# A minibinder against the Histophilus somni ImmA/IrrE metallo-endopeptidase

The target is an ImmA/IrrE family metallo-endopeptidase from Histophilus somni, and the sequence used may be one domain of it. The site takes in the target's N-terminal helix, a stretch around Arg37 and Ile41, the region around Phe69, and the segment from His98 to Arg104.

Target sequence: MQEVEVISTALNFCHEFGLTKKSRKKCEKVFQQIEERSNFIINLSIKSDEEWKETTGNLTRGHFDPSTFTITIPESIYELACRGDRTSLFIIFHEFGHLFLGHRAVLHNAKVPPTKNEDAEWQADTFAEIVLERLGFYTSPQLELDFGGM

Starting binder sequence: QPHERRRHLAAFFFLLFLKRLKDFLEEKRRRNDYDDDDDRGYGYDDDKSFRFYFLMFLRFLKMAIAQ

Predicted structure:
Amino acid sequence: MQEVEVISTALNFCHEFGLTKKSRKKCEKVFQQIEERSNFIINLSIKSDEEWKETTGNLTRGHFDPSTFTITIPESIYELACRGDRTSLFIIFHEFGHLFLGHRAVLHNAKVPPTKNEDAEWQADTFAEIVLERLGFYTSPQLELDFGGM
Amino acid sequence: QPHERRRHLAAFFFLLFLKRLKDFLEEKRRRNDYDDDDDRGYGYDDDKSFRFYFLMFLRFLKMAIAQ
Repeated sequence: MQEVEVISTALNFCHEFGLTKKSRKKCEKVFQQIEERSNFIINLSIKSDEEWKETTGNLTRGHFDPSTFTITIPESIYELACRGDRTSLFIIFHEFGHLFLGHRAVLHNAKVPPTKNEDAEWQADTFAEIVLERLGFYTSPQLELDFGGM
Repeated sequence: QPHERRRHLAAFFFLLFLKRLKDFLEEKRRRNDYDDDDDRGYGYDDDKSFRFYFLMFLRFLKMAIAQ
């Protein structure tokens, strides 16, 4: 999938579900809206941090299952996201990126590294960054890079 | 059952597309019937939610038939 299609999907997603600066600390309602409007075909599942560690070994901080259209997030990350934490919101919207971009995660664990247009992780990251920008996170890489000098 | 779930999601997005398209067309008809000058700031950029759901339908339909 080309970058322009990723950006377009992310912007349309934000428009459809009302993701704006006013939503930043109200994303719990956005997640509920996505589930309800999909007639619960799309699900956001919250696991205790203990259960998450037992099932995943903490190797990841979120998961998307393309066979059930279920996104699973540890409780501590979900709670931070509902309070507007940038990193936690990025984790959740990265998984929503996999869903709305139609990714099949099993194929991208193949033996050969994907190209940019086949790189599902890069595409999901791009989706999440667009959503965060719409939520009003002004962590422009250029402003932060001014502090790093590169 | 992954093929079945992909078809279900594609069908769901198509039904949402039809619903949003119907709402859009009825809203336009209603505005034309009552007040042609009443443009309340939603001028050029119509509600595009039906386009989003059609894109999602096509995306998941392609996944369903790529067997």

The binder has 67 residues, with two helices joined by a loop, and at the start it cannot be placed on the target reliably. All structures here are predictions, and every statement about binding is inferred from them without any measurement. Each design adds mutations to the current lead and is compared with it.

## Contacts along the binder's helices

The first design puts methionine in place of Leu16 in helix 1, whose original contacts are unknown for lack of a reliable pose. The mutation is expected to enhance affinity, and this design becomes the current lead. The complex is now well defined, but Met16 only grazes target Arg37, too little contact to explain the gain.

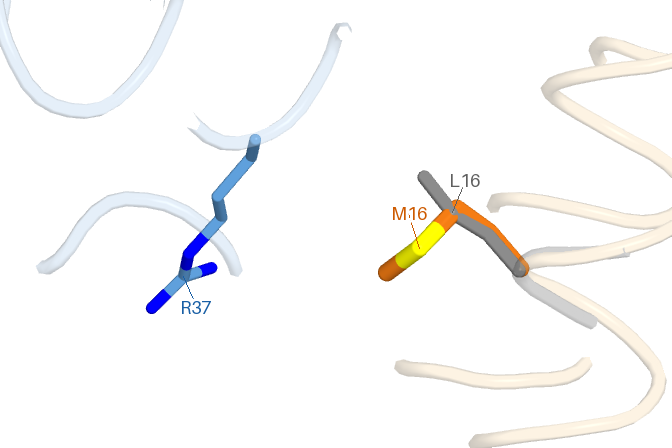
Methionine in place of Leu16 near target Arg37, with the old side chain gray, the new one orange and target residues blue. Here and below, any dashes link polar atoms that lie close in one sampled model; the text counts only contacts that most of the models share.

Next comes phenylalanine in place of Leu9, a helix 1 residue resting against target Ile41, Ile42 and Phe69. Affinity is expected to fall, so leucine stays. The binder loses its defined pose, perhaps because a rigid ring fits this hydrophobic patch less well.

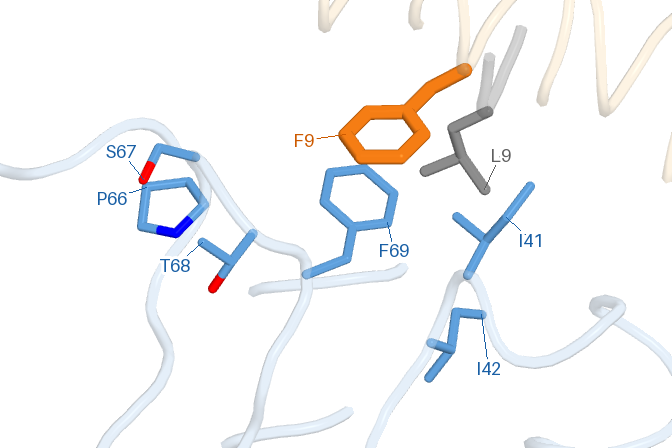
Phenylalanine in place of Leu9, with target Ile41, Ile42 and Phe69.

In helix 2, one design combines alanine in place of Ser49, glutamine in place of Leu55 and isoleucine in place of Met63. Ser49 hydrogen-bonds to target Glu16, Leu55 has no lasting contact, and Met63 lies against target Gly102 and Arg104. The set is expected to enhance affinity and is carried forward. Ala49 gives up the hydrogen bond, Gln55 brushes target Glu5, Thr9 and Asn12, and Ile63 keeps methionine's partners. Glutamine may suit that polar surface better, though no mutation can be credited alone.

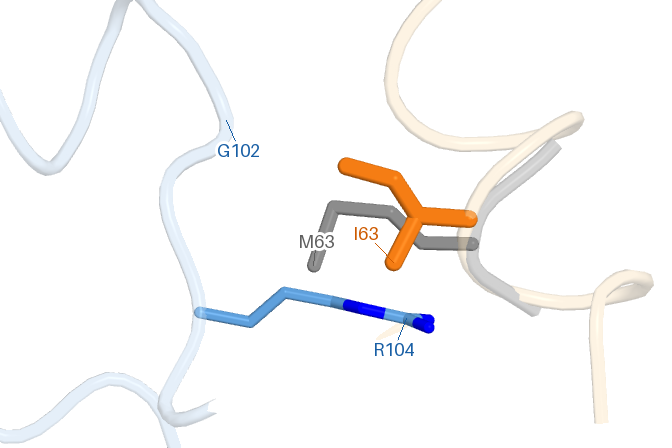
Isoleucine in place of Met63, with target Gly102 and Arg104.

## Binder Arg59 and the aromatic residues

The next design has isoleucine in place of Arg59 in helix 2. This arginine forms a salt bridge with target Glu5, hydrogen-bonds to target Thr9 and the Phe100 backbone, and lies along target Met1 and Leu101. The mutation is expected to reduce affinity and is dropped. Ile59 makes only glancing contacts, and binder Phe13 leaves target Phe100. Binder Gln55 picks up a hydrogen bond to target Thr9, apparently too little to replace arginine's polar network.

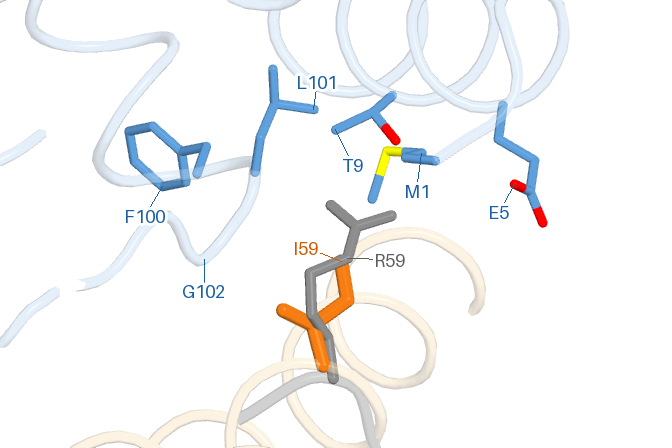
Isoleucine in place of Arg59, with target Met1, Glu5, Thr9, Phe100 and Leu101.

Tyrosine in place of Phe12 is paired with alanine in place of Phe60. Phe12, in helix 1, leans on target Arg37 and Ser38, while Phe60, in helix 2, meets target Phe69 and Gly102. Lower affinity is expected, and neither is kept. Tyr12 retains its partners but Ala60 reaches nothing, so the missing ring at 60 is the likelier cause.

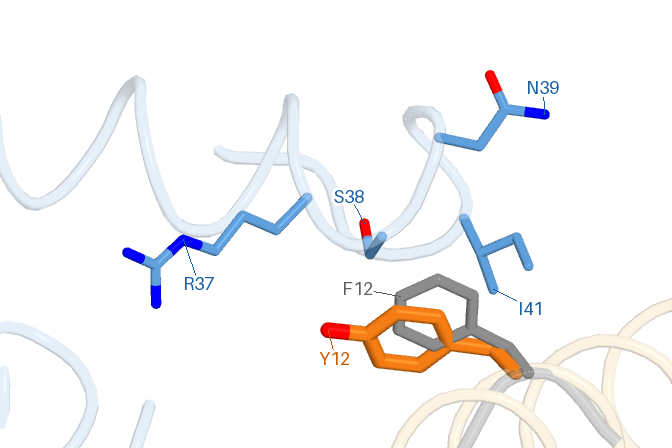
Tyrosine in place of Phe12, with target Arg37, Ser38, Asn39 and Ile41.

Glutamine in place of Phe12, on its own, changes the same contact with target Arg37 and Ser38. It is expected to reduce affinity sharply and is set aside. No reliable pose remains, suggesting that a flexible polar side chain cannot replace the ring's broad nonpolar face.

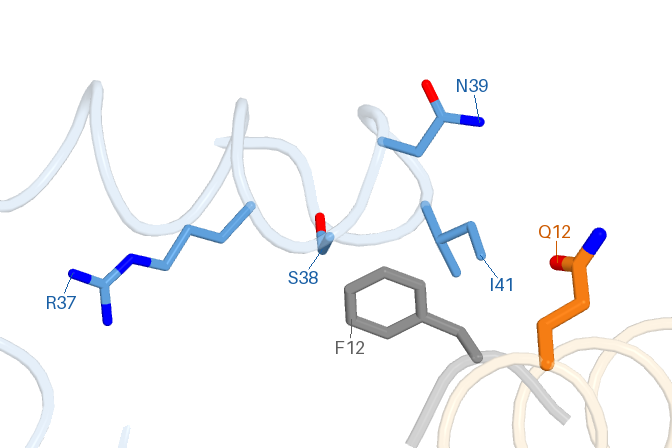
Glutamine in place of Phe12, overlaid on the earlier pose beside target Arg37 and Ser38.

Another design has histidine in place of Phe12 and glutamate in place of Phe52. Besides the ring at target Arg37 and Ser38, this alters a helix 2 ring nestled among target Asn12, Phe13, Glu16 and Phe100. A large loss of affinity is expected, and the current lead stands. The pose becomes uncertain. Glutamate would bring negative charge near target Glu16 and two aromatic rings, although histidine may share the blame.

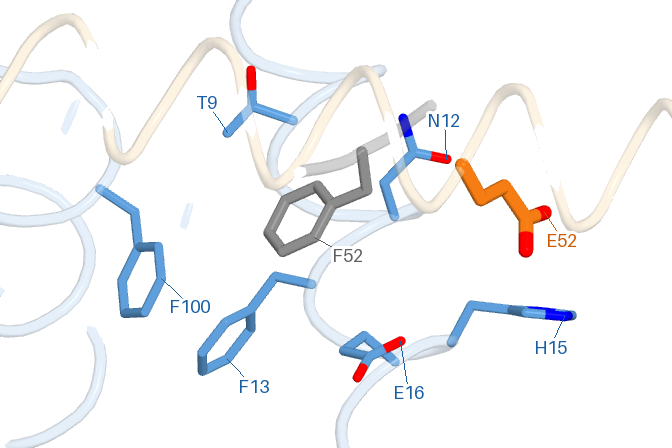
Glutamate in place of Phe52, overlaid on the earlier pose among target Asn12, Phe13, Glu16 and Phe100.

Valine in place of Arg59 alters the residue that links target Glu5, Thr9 and Phe100. This is expected to reduce affinity greatly, so arginine remains. The binder no longer settles in a defined position. Valine is short, offers no polar side-chain bonds and favors helices poorly, all of which may contribute.

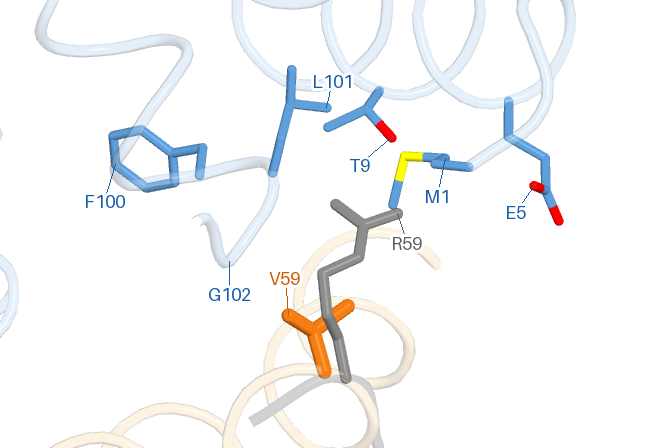
Valine in place of Arg59, with target Glu5, Thr9, Phe100 and Leu101.

With leucine in place of Arg59, the same salt bridge and hydrogen bonds are in question. Expected affinity drops, and the mutation is not kept. Leu59 does sit against target Leu101 and Gly102, but nonpolar contact seems a poor trade for those bonds.

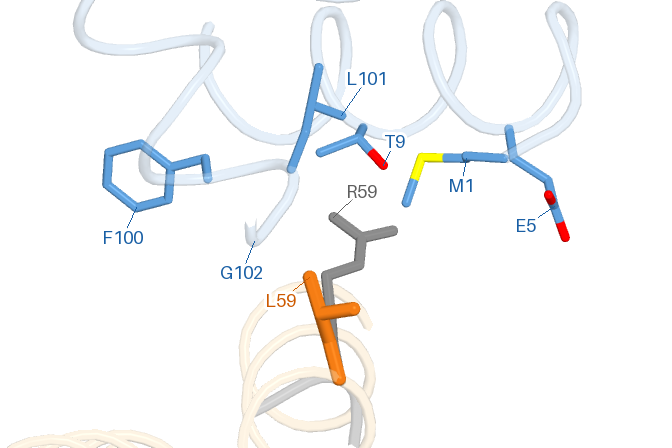
Leucine in place of Arg59, with target Glu5, Thr9, Leu101 and Gly102.

Methionine in place of Phe52 comes with glutamate in place of Tyr53. Phe52 occupies the patch around target Phe13 and Phe100, and Tyr53 both touches and hydrogen-bonds to target Glu16. The pair is expected to reduce affinity severely and is discarded. No dependable pose emerges. Losing both rings and adding an acid beside target Glu16 are plausible causes that cannot be separated here.

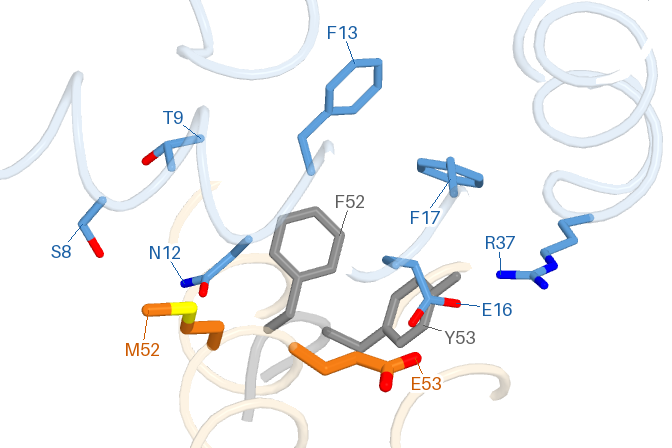
Methionine in place of Phe52 and glutamate in place of Tyr53, overlaid on the earlier pose near target Asn12, Phe13 and Glu16.

## The start of helix 1 and the face of helix 2

One design puts glutamine in place of His8, which skims target Ile41, and alanine in place of Lys48, which has no lasting contact. Together they are expected to enhance affinity, giving a new current lead. Gln8 still skims target Ile41, and Ala48 lightly meets target Asn12 and His15. Such small contact changes leave the gain unexplained.

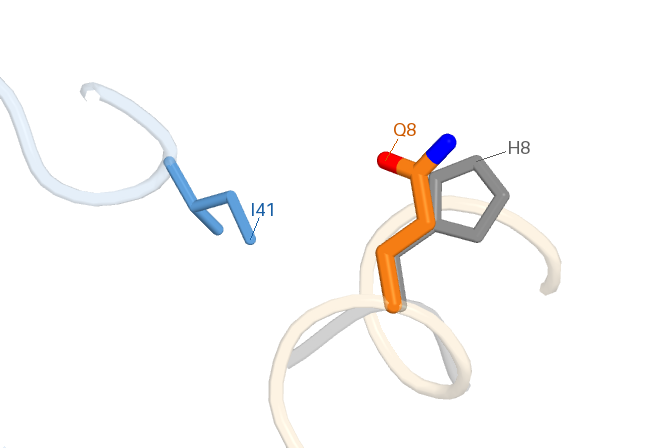
Glutamine in place of His8, with target Ile41.

Isoleucine in place of Arg59 is tried on this lead, where the arginine keeps its bonds and also touches target Gly102. Here it is expected to reduce affinity substantially, and it is left out. Ile59 again makes only faint contact, and binder Gln55 bonds to target Thr9. Binder Phe13 leaves target Phe100 and binder Arg5 loses a hydrogen bond to the target Ile41 backbone, suggesting that the disturbance spreads to helix 1.

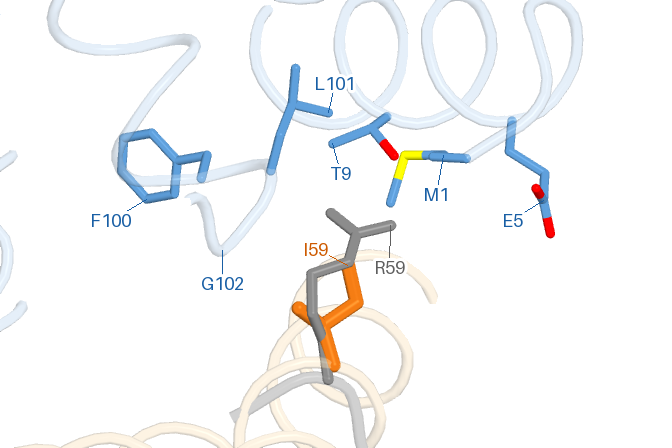
Isoleucine in place of Arg59, with target Glu5, Thr9, Phe100 and Gly102.

Leucine in place of Arg6 changes a helix 1 residue lying against target Phe69. Higher affinity is expected, and the mutation joins the current lead. Leu6 keeps that contact, while binder Arg5 loses touch with target Thr68. A hydrophobic side chain probably suits the target's ring better than a charged one.

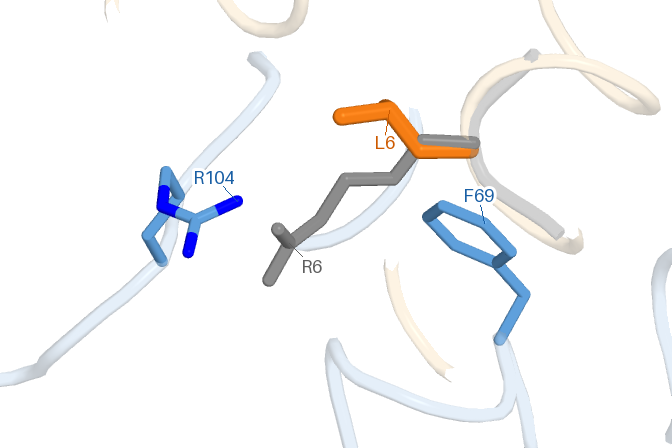
Leucine in place of Arg6, with target Phe69 and Arg104.

The following design has threonine in place of Leu6, leucine in place of Phe12 and alanine in place of Arg59. The old residues respectively meet target Phe69, cover target Arg37, Ser38 and Ile41, and bond to target Glu5, Thr9 and Phe100. Affinity is expected to fall steeply, and none is kept. Thr6 hardly reaches target Phe69, Leu12 shifts to target Ser38 and Asn39, and Ala59 has no lasting partner. Gains at binder Ala48, Phe52 and Gln55 apparently cannot offset weakening on both helices.

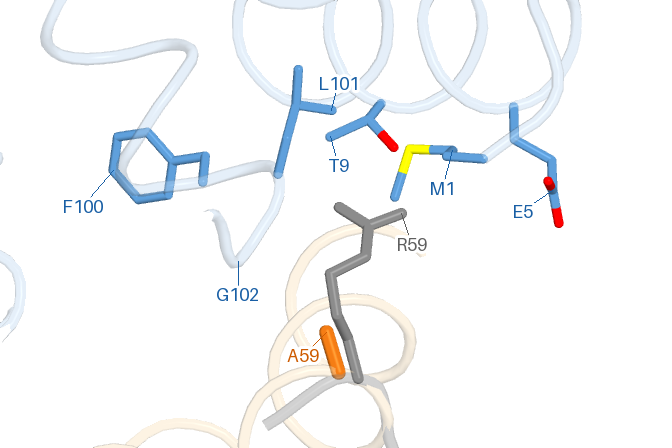
Alanine in place of Arg59, with target Glu5, Thr9, Phe100 and Leu101.

Another design combines lysine in place of Arg5, serine in place of Asp45, valine in place of Met56 and tyrosine in place of Phe60. Arg5 touches target Phe69 and hydrogen-bonds to the target Thr68 backbone, and Asp45, in the loop, touches target His15. Met56 rests on target Phe100, and Phe60 on target Phe69 and Gly102. The combination is expected to enhance affinity and becomes the current lead.

Lys5 keeps only target Phe69, Ser45 loses contact, and Val56 stays on target Phe100. Tyr60 retains the ring's partners and adds target Leu99, including a hydrogen bond to its backbone. Binder Arg20, Ala48 and Phe52 also gain contacts, while binder Pro2 and Met16 lose some. The tyrosine's bond is an attractive explanation, but it is not tested alone.

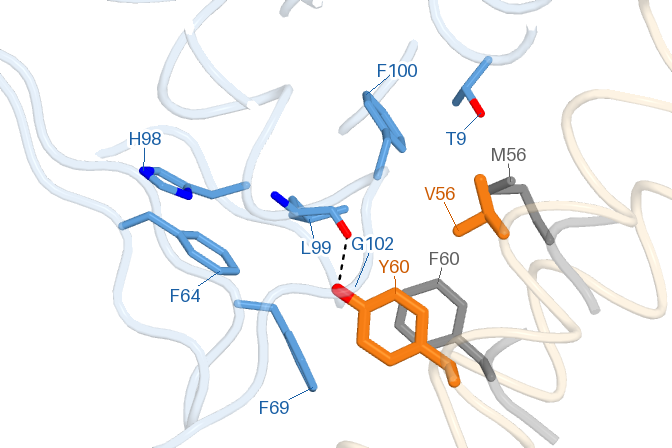
Tyrosine in place of Phe60 and valine in place of Met56, with target Phe69, Leu99, Phe100 and Gly102.

## In and around the contact surface

Tyrosine in place of Phe14 alters a helix 1 residue with no lasting target contact. Expected affinity is about unchanged, and the current lead stays. Tyr14 makes no contact either, so its hydroxyl presumably has nothing to gain.

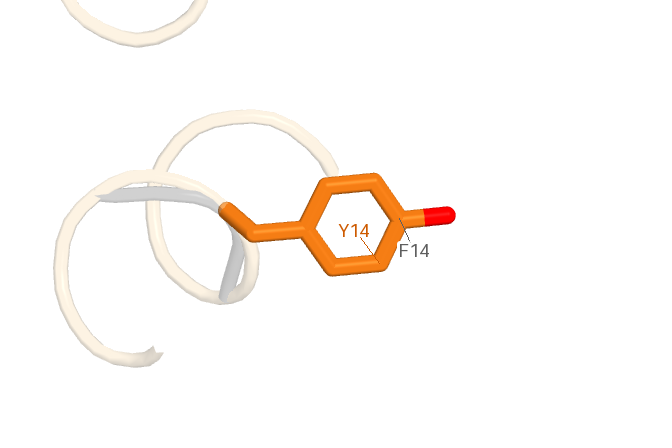
Tyrosine in place of Phe14, with no target residue close enough to show.

Phenylalanine in place of Leu9 is tried on this lead, where the leucine still meets target Ile41, Ile42 and Phe69. It is expected to reduce affinity and is not adopted. Phe9 holds those partners and adds target Leu99, but binder Leu6 loses target Phe69. The bulkier ring may gain contact at its neighbor's expense.

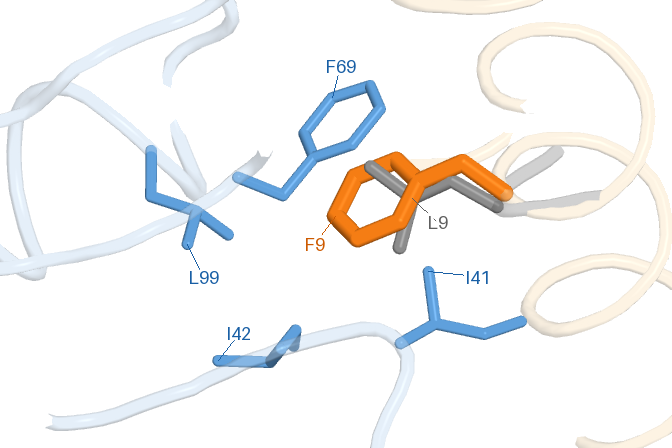
Phenylalanine in place of Leu9, with target Ile41, Ile42, Phe69 and Leu99.

One design brings together glutamate in place of Gly41, asparagine in place of Arg51 and isoleucine in place of Arg59. Gly41, in the loop, has no lasting contact, Arg51 grazes target Asn12, and Arg59 bonds to target Glu5, Thr9 and Phe100. Reduced affinity is expected, so the current lead is retained. Contacts at 41 and 51 are unchanged, whereas Ile59 keeps only target Met1 and Leu101. The lost polar bonds are the likely cause, consistent with the single mutations there.

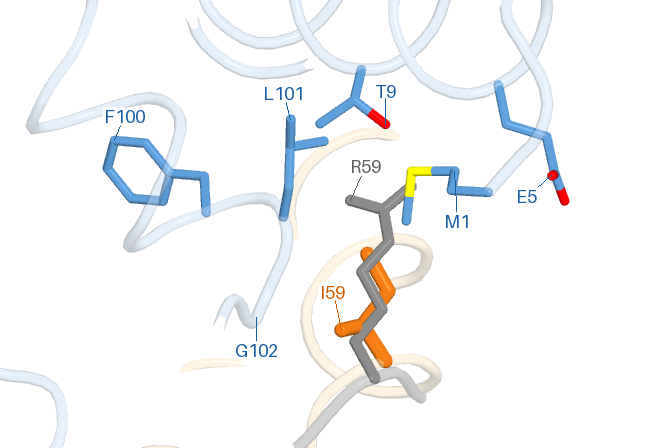
Isoleucine in place of Arg59, with target Met1, Glu5, Thr9 and Leu101.

Lysine in place of Arg20 is paired with glycine in place of Ala48. Arg20, in helix 1, forms a salt bridge with target Glu16 while sitting near the like-charged target Arg37, and Ala48 touches target Asn12 and His15. The pair is expected to leave affinity much the same and is not carried forward. Lys20 reproduces both charge interactions, which probably explains the tolerance, and Gly48 makes lighter contact at little apparent cost.

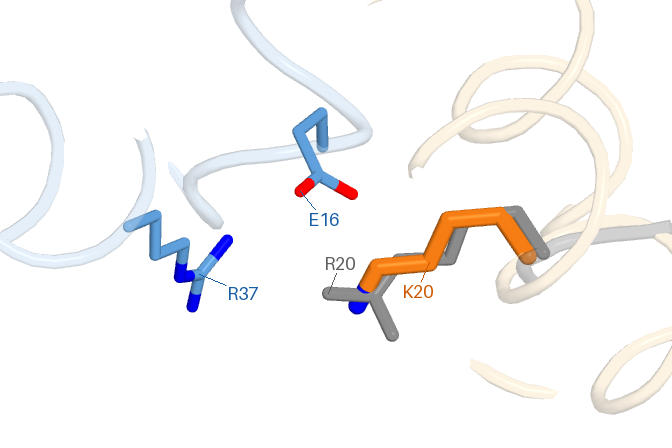
Lysine in place of Arg20, with target Glu16 and Arg37.

## What the target favors

The best design overall is the lead that introduced Lys5, Ser45, Val56 and Tyr60. It also carries Leu6, Gln8, Met16, Ala48, Ala49, Gln55 and Ile63. Its modelled interface is well defined, and its expected affinity is far above that of the start.

Final binder sequence: QPHEKLRQLAAFFFLMFLKRLKDFLEEKRRRNDYDDDDDRGYGYSDDAAFRFYFQVFLRYLKIAIAQ

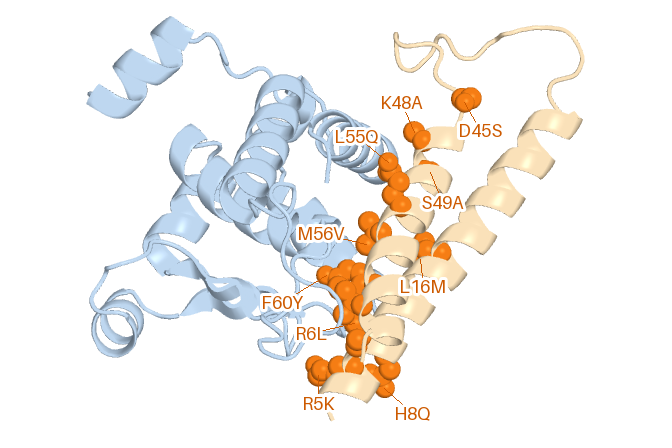
The final complex, with the target pale blue, the binder pale orange and side chains that differ from the start as orange spheres.

On helix 1, the predictions favor leucines at binder positions 6 and 9 against the hydrophobic patch around target Phe69, and phenylalanine at 12 against target Arg37 and Ser38. Binder Phe13 and Val56 cover target Phe100, and either arginine or lysine at 20 can pair with target Glu16.

On helix 2, the clearest preference is arginine at 59, which reaches target Glu5, Thr9 and the Phe100 backbone. Designs that keep binder Phe52 by target Phe13 and Phe100, Tyr53 by target Glu16, and a ring at 60 by target Phe69 also fare better, though these positions change only alongside others. In the final model, binder Tyr60 hydrogen-bonds to the target Leu99 backbone and binder Gln55 to target Ser8 and Asn12.

The predictions argue against aliphatic replacements for binder Arg59, phenylalanine at 9 and glutamine at 12, and more tentatively against alanine at 60 and acidic side chains at 52 or 53 near target Glu16.